# Editing a minibinder against a molybdopterin synthase subunit

The target was the molybdopterin synthase sulfur carrier subunit from Pseudomonadota.

Target sequence: MIKVLFFGPVADRVQTREMDIDYTDGMTLHDVTHKVGMLHPGALSVVSFIAVNQQQVHDKQTPLRDGDEIAFMAKFSGG

Starting binder sequence: DREEKLERMVSDLREALAQGKSQQVLDALIIVLAIQLRRNGMRKKLDEFLRRAIAADGDSEKIASELRKALGVGPTASLDEIIQGLKDFIRAN

The predicted pose of the binder on its target:
Amino acid sequence: MIKVLFFGPVADRVQTREMDIDYTDGMTLHDVTHKVGMLHPGALSVVSFIAVNQQQVHDKQTPLRDGDEIAFMAKFSGG
Amino acid sequence: DREEKLERMVSDLREALAQGKSQQVLDALIIVLAIQLRRNGMRKKLDEFLRRAIAADGDSEKIASELRKALGVGPTASLDEIIQGLKDFIRAN
């Protein structure tokens, strides 16, 4: 299982704070974002930060392992 | 191992701070603290912290102030002391 966490405005748009996604070998961050986007169209448009196991990542091809935790967060710093 | 991952995270934050990447450090602190509050079931504290961090609208001193409050460090704690406070929070929970 991949655990997916939604925080703040992202959680508001998805209307839940978490969900589980079945892990399959070779799964990447792109696969998770694609699945969440299919289930909740437009909800990820406010995402500015994605973290895998508490570490921010920028590359959607980041490979995942069974038990990984993905966090989606909106912007909370100025710019 | 868990302690080793914590030490690496803290080392990375301190290195970024030494390079003057204060905004990157603040963002990382918010991300990690939010996840840790969620993991420890501190939902009311998590919601309040995120609401205030978003309301700070990128004001780095206001964000630092919210981190100090959430971590229980002093109101004048440096960014390094805030990093230490997060390390202590994770170890304690």

All structures and binding outcomes described here were computed, not measured.

## Step 1: D27N and I31W

On binder helix 2, D27 lay against target F49, and I31 against target F49, Q56 and M73. With D27N and I31W, the binder was predicted to hold the target much less firmly, so the starting design remained the incumbent. No reliable bound structure emerged. Tryptophan may have been too bulky for the space isoleucine filled.

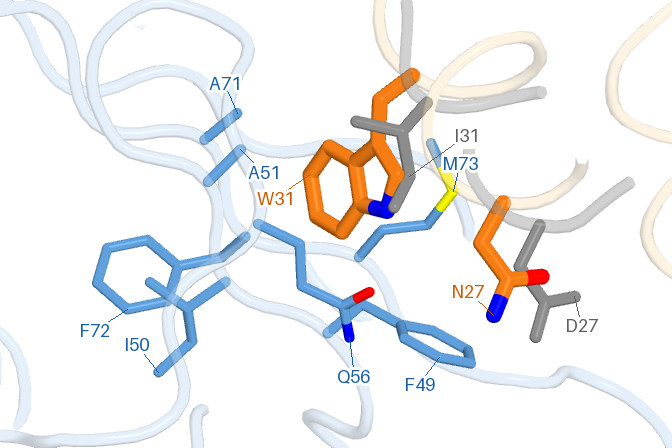
I31W and D27N near target F49, Q56 and M73, with old side chains gray, new ones orange and target residues blue. These views use one predicted model apiece and draw its polar contacts as dashes; only those that persist from model to model count as bonds in the text.

## Step 2: D27N and R38H

D27N, beside target F49, was paired with R38H on helix 2. R38 had touched target L5, F7 and R17 and hydrogen-bonded to the target backbone. Relative to the incumbent, the pair greatly strengthened the predicted association, and both edits were kept. N27 still met target F49, while H38 retained target L5 and F7 and hydrogen-bonded to E18. Removing a positive charge beside target R17 plausibly helped, although neither edit was tested alone.

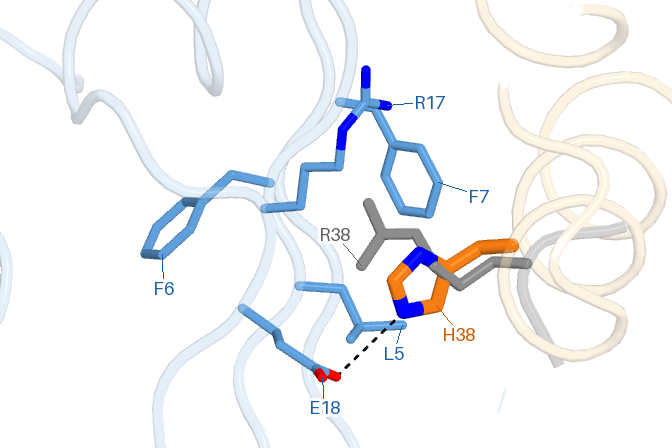
R38H among target L5, F7, R17 and E18.

## Step 3: L46Y and A53Y

On binder helix 3, L46 rested on target F7 and A53 grazed target F76. Upon L46Y and A53Y, the complex was predicted to form far less readily. The binder could not be placed with confidence, but two large rings may have crowded the target's phenylalanines.

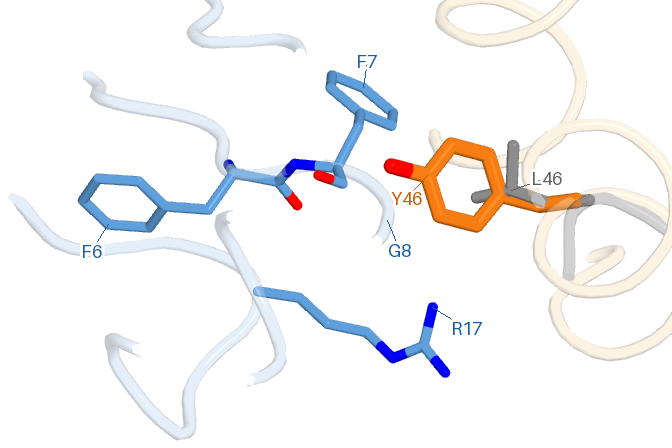
L46Y near target F7 and R17, overlaid on the incumbent's pose.

## Step 4: I30V and R39S

On binder helix 2, I30 contacted target F76 and R39 formed a salt bridge with target E69. With I30V and R39S, the modelled hold on the target was much weaker. V30 still touched target F76, now joined by binder N27, but S39 had no lasting contact. Serine was probably too short to replace the salt bridge.

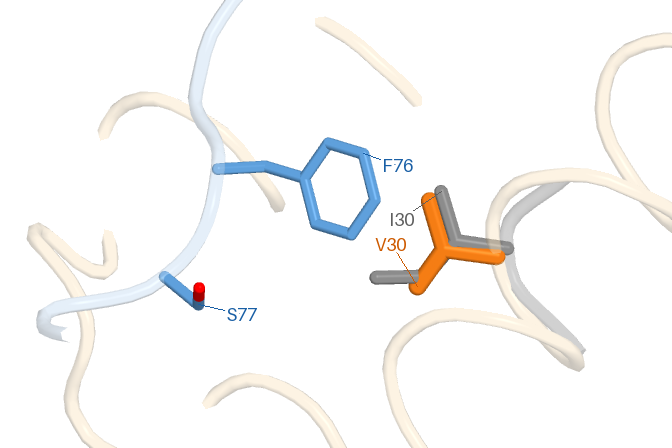
I30V beside target F76 and S77.

## Step 5: I30E, A34S and G58P

Binder I30 and A34 lay against target F76 and F7 respectively, while G58, in a binder loop, skimmed target F76, S77 and G78. Relative to the incumbent, I30E, A34S and G58P sharply weakened the computed association. No dependable pose resulted. Polar groups may have been costly to bury against aromatic rings, and proline may have strained the loop.

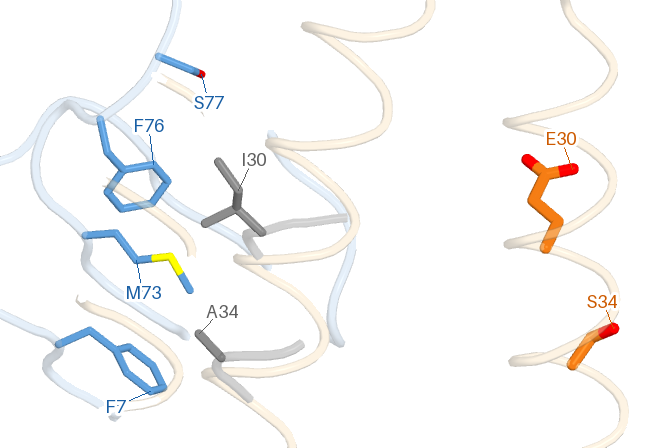
A34S and I30E near target F7, M73 and F76, overlaid on the incumbent's pose.

## Step 6: Q36R, R43F and L50M

Binder Q36 hydrogen-bonded to target Q54. On helix 3, R43 pressed against the like-charged target R17, and L50 against target F7. Upon Q36R, R43F and L50M, the complex was predicted to form more readily, and this became the incumbent. R36 kept the hydrogen bond, F43 lay against target R17, and M50 only brushed target F7. Relief of charge repulsion was a likely contributor, though the edits were not separated.

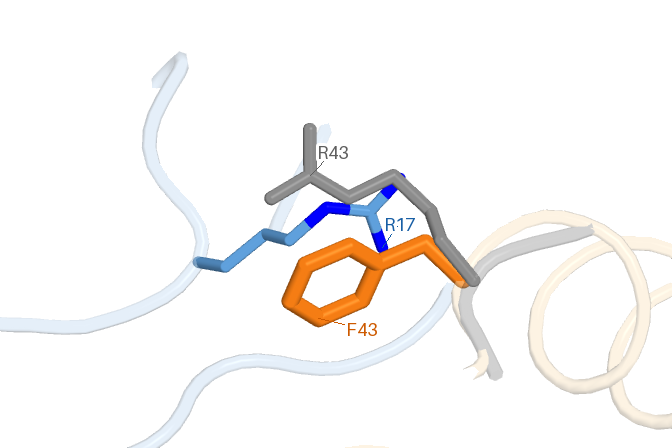
R43F beside target R17.

## Step 7: I30N and I31N

Both binder isoleucines touched target F76, and I31 also reached target Q56 and M73. With I30N and I31N, the binder was expected to hold the target far less firmly. Its position became uncertain. Asparagine's amide needs hydrogen-bond partners, which this largely nonpolar patch probably could not supply.

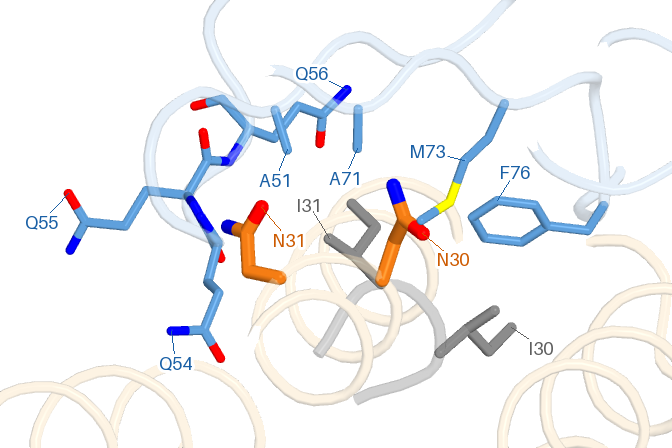
I31N and I30N near target Q56, M73 and F76, overlaid on the incumbent's pose.

## Step 8: Q23Y, I35R and G58N

On binder helix 2, I35 nestled among target L5, F7, Q54, A71 and M73. Binder Q23 and G58 lightly touched the target's tail. Relative to the incumbent, Q23Y, I35R and G58N greatly weakened the predicted association. Y23 made no stable contact, while N58 hydrogen-bonded to the tail's backbone. R35 left the hydrophobic patch and paired with target E69, and binder R36 and R39 lost their polar bonds. The new bonds apparently could not repay those losses.

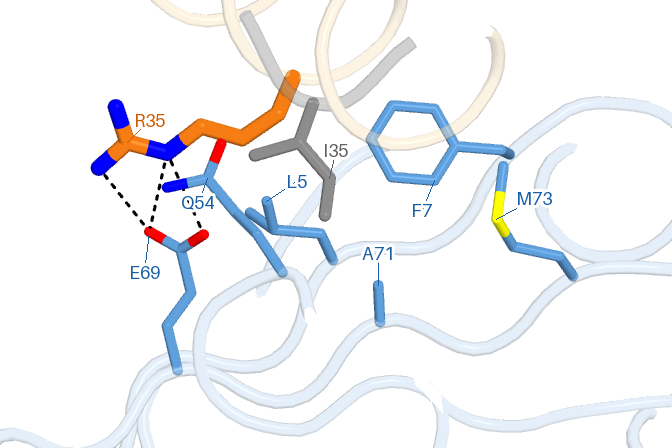
I35R among target L5, F7, Q54, E69, A71 and M73.

## Step 9: R36A, D47R and V73L

Binder R36 hydrogen-bonded to target Q54, D47 on helix 3 formed a salt bridge with target R17, and binder loop residue V73 had no persistent contact. Upon R36A, D47R and V73L, the modelled complex formed much less readily. None of the new residues engaged the target steadily. Losing two polar links, and adding positive charge near target R17, offered a likely explanation.

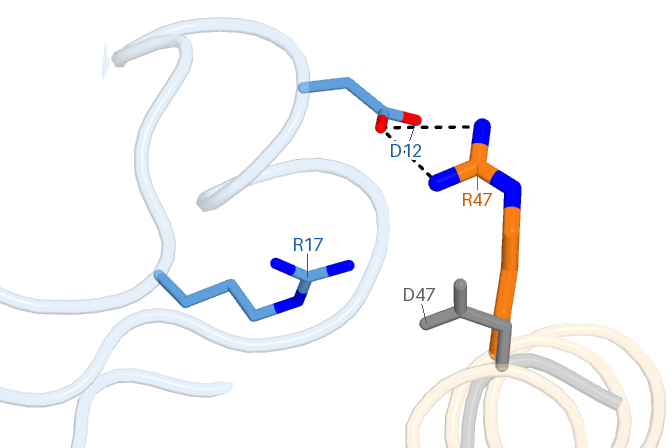
D47R near target D12 and R17.

## Step 10: I35T, R36Q and R39K

Binder I35 covered the hydrophobic patch on the target's strands, while R36 and R39 bonded to target Q54 and E69 respectively. With I35T, R36Q and R39K, the binder was predicted to hold the target less firmly. Q36 and K39 preserved those bonds, but T35 reached only target Q54, suggesting that the smaller, more polar threonine was the main cost.

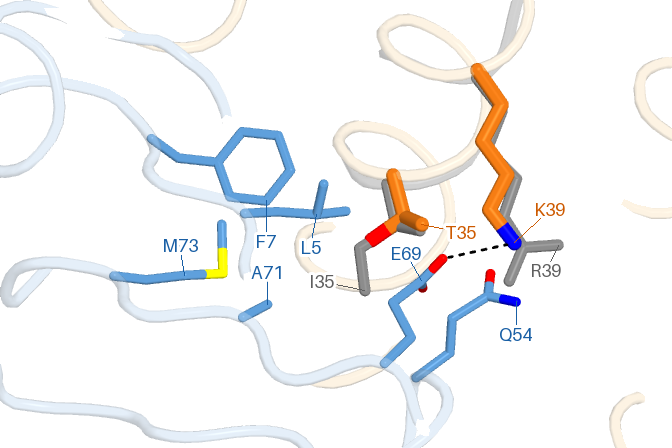
I35T and R39K near target F7, Q54, E69 and M73.

## Step 11: D12T and V32S

D12 on binder helix 1 grazed target Q55, and V32 on helix 2 grazed target Q54. Relative to the incumbent, D12T and V32S weakened the computed association severely. T12 lost its contact and S32 kept a faint one. Elsewhere, binder I35 lost target A71, R36 lost its bond to target Q54, and I31 gained target F49. The edited residues' own contacts did not explain so large a drop.

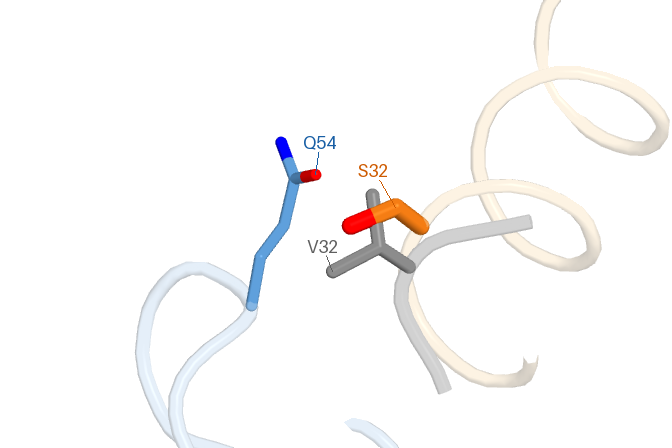
V32S beside target Q54.

## Step 12: R39H and F43L

Binder R39 paired with target E69, and F43 leaned on target R17. Upon R39H and F43L, the complex was predicted to form about as readily, and the incumbent stayed. H39 hydrogen-bonded to target E69 and L43 still touched target R17, so each replacement seemed able to do its predecessor's job.

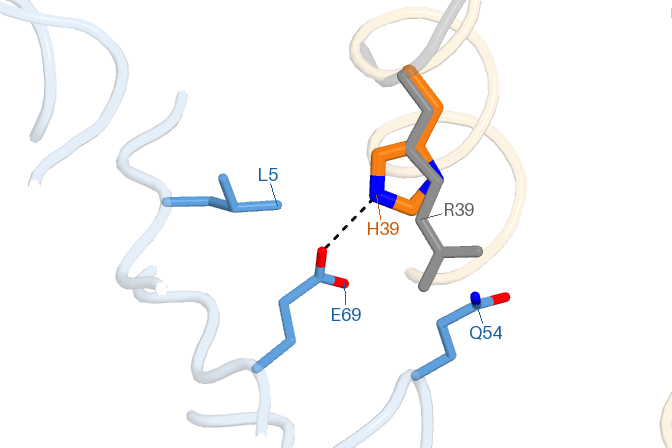
R39H near target L5, Q54 and E69.

## Step 13: N27D, I30V and H38E

Binder N27 touched target F49 and F76 and hydrogen-bonded to S77. Binder I30 met target F76, and H38 hydrogen-bonded to target E18. With N27D, I30V and H38E, the predicted hold was far weaker. D27 lost only target F49, and V30 kept target F76. E38, however, replaced the hydrogen bond with a like charge beside target E18, probably the largest penalty.

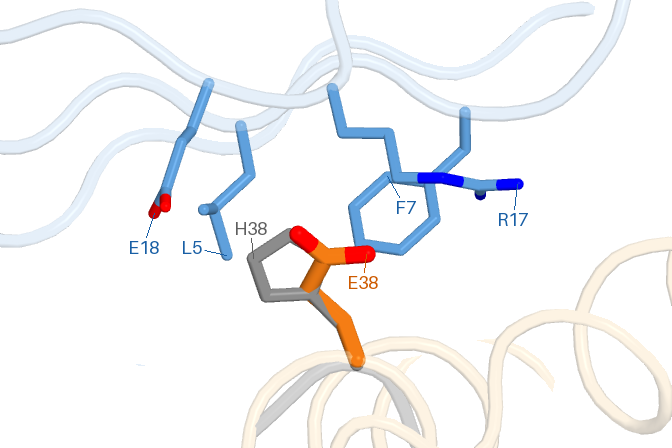
H38E among target L5, F7, R17 and E18.

## Step 14: I30V and R36Q

Binder I30 rested on target F76, and R36 hydrogen-bonded to target Q54. Relative to the incumbent, I30V and R36Q strengthened the predicted association, and both were carried forward. Both contacts survived, while binder I31 gained packing against target F49 and V32 against target Q54. Helix 2 may have settled more snugly. This also suggested that the losses in steps 4, 10 and 13 came from the accompanying edits.

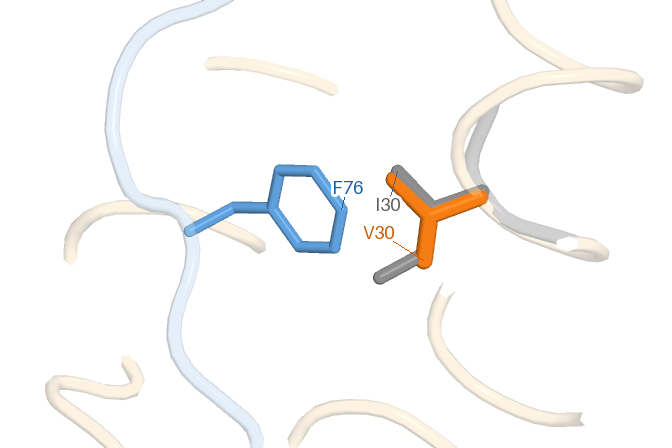
I30V beside target F76.

## Step 15: Q23R, I54W and D57N

Binder Q23 skimmed the target's tail, I54 on helix 3 sat against target P9, and binder loop residue D57 had no regular partner. Upon Q23R, I54W and D57N, the complex was expected to form less readily. Yet R23 met target S77, W54 reached target P9, A74 and K75, and N57 brushed target G78. These added contacts left the decline unexplained.

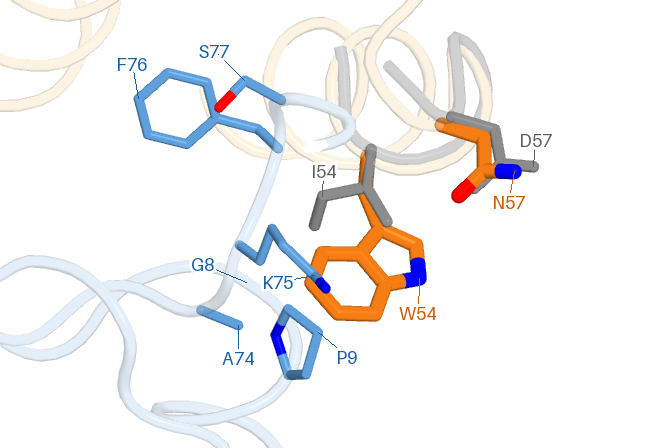
I54W and D57N near target P9, A74, K75 and S77.

## Step 16: N27Y, R39N and D57Y

Binder N27 touched target F49 and F76, R39 met target Q54 and paired with E69, and binder D57 remained unengaged. With N27Y, R39N and D57Y, the modelled binder held the target much less firmly. Y27 kept both aromatic neighbours and Y57 reached target F76 and S77, but N39 offered target E69 only a hydrogen bond. Binder I31 also lost target F76, and H38 its bond to target E18. Since a hydrogen bond at position 39 had sufficed in step 12, these indirect losses may have mattered.

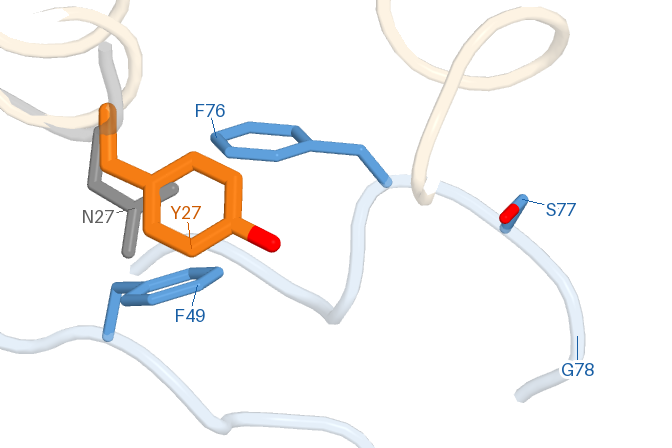
N27Y near target F49, F76 and S77.

## Step 17: F43Y, A53V and A92S

Binder F43 lay on target R17, A53 grazed target F76, and A92 on binder helix 5 had no steady partner. Relative to the incumbent, F43Y, A53V and A92S left the predicted association essentially unaltered and were not kept. Y43 retained target R17 and V53 met target F76 more fully, while binder I35 lost target M73. Gain and loss may have cancelled.

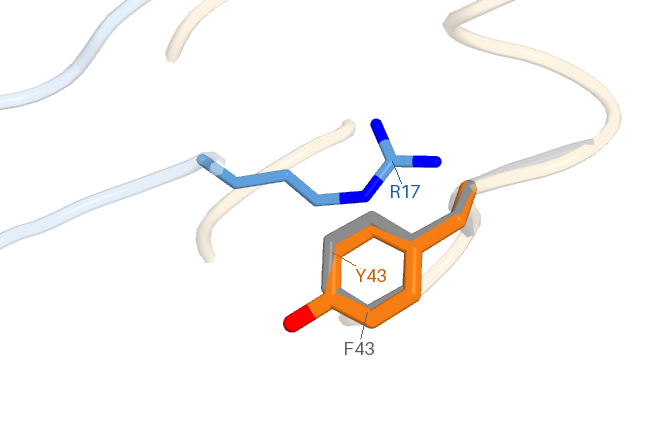
F43Y beside target R17.

## Step 18: F43Q, I54A and D59E

Binder F43 and I54 contacted target R17 and P9 respectively, while D59, in a binder loop, made no lasting contact. Upon F43Q, I54A and D59E, the complex was predicted to form less readily. Q43 touched and hydrogen-bonded to target R17, which binder H38 no longer packed against. A54 lost target P9 and, like binder E59, only brushed the tail. The lost packing probably outweighed the new bond.

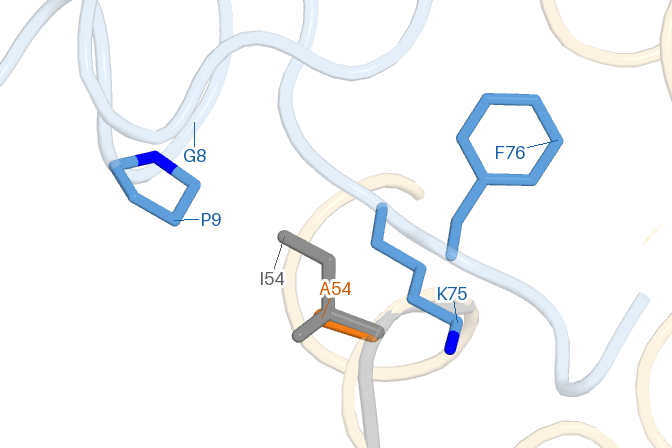
I54A near target P9, K75 and F76.

## The best design and what the target wants

The best design came from step 14 and was predicted to bind far better than the start. It carried D27N, I30V, R38H, R43F and L50M, with position 36 back at glutamine.

Final binder sequence: DREEKLERMVSDLREALAQGKSQQVLNALVIVLAIQLHRNGMFKKLDEFMRRAIAADGDSEKIASELRKALGVGPTASLDEIIQGLKDFIRAN

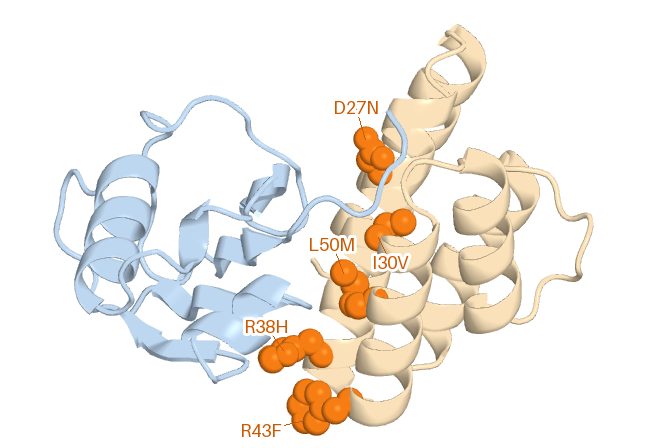
The final complex, with the target pale blue, the binder pale orange and side chains that differ from the start as orange spheres.

The predictions favored a compact nonpolar face on binder helix 2: valine or isoleucine at 30 against target F76, I31 against target F49 and M73, A34 against target F7, and I35 across the target's strands. On helix 3, they favored keeping L46 on target F7 and I54 on target P9.

Around this core, they favored N27 beside target F49, H38 bonded to target E18, and Q36 bonded to target Q54. Target E69 was suited by arginine or apparently histidine at binder position 39, and target R17 by binder D47 together with phenylalanine, leucine or tyrosine at 43.

Variants generally fared worse in the predictions when they put polar or very bulky side chains in the core, placed like charges beside target R17 or E18, or shortened polar side chains out of reach of their partners. Because edits always came in groups, each of these preferences remained an inference.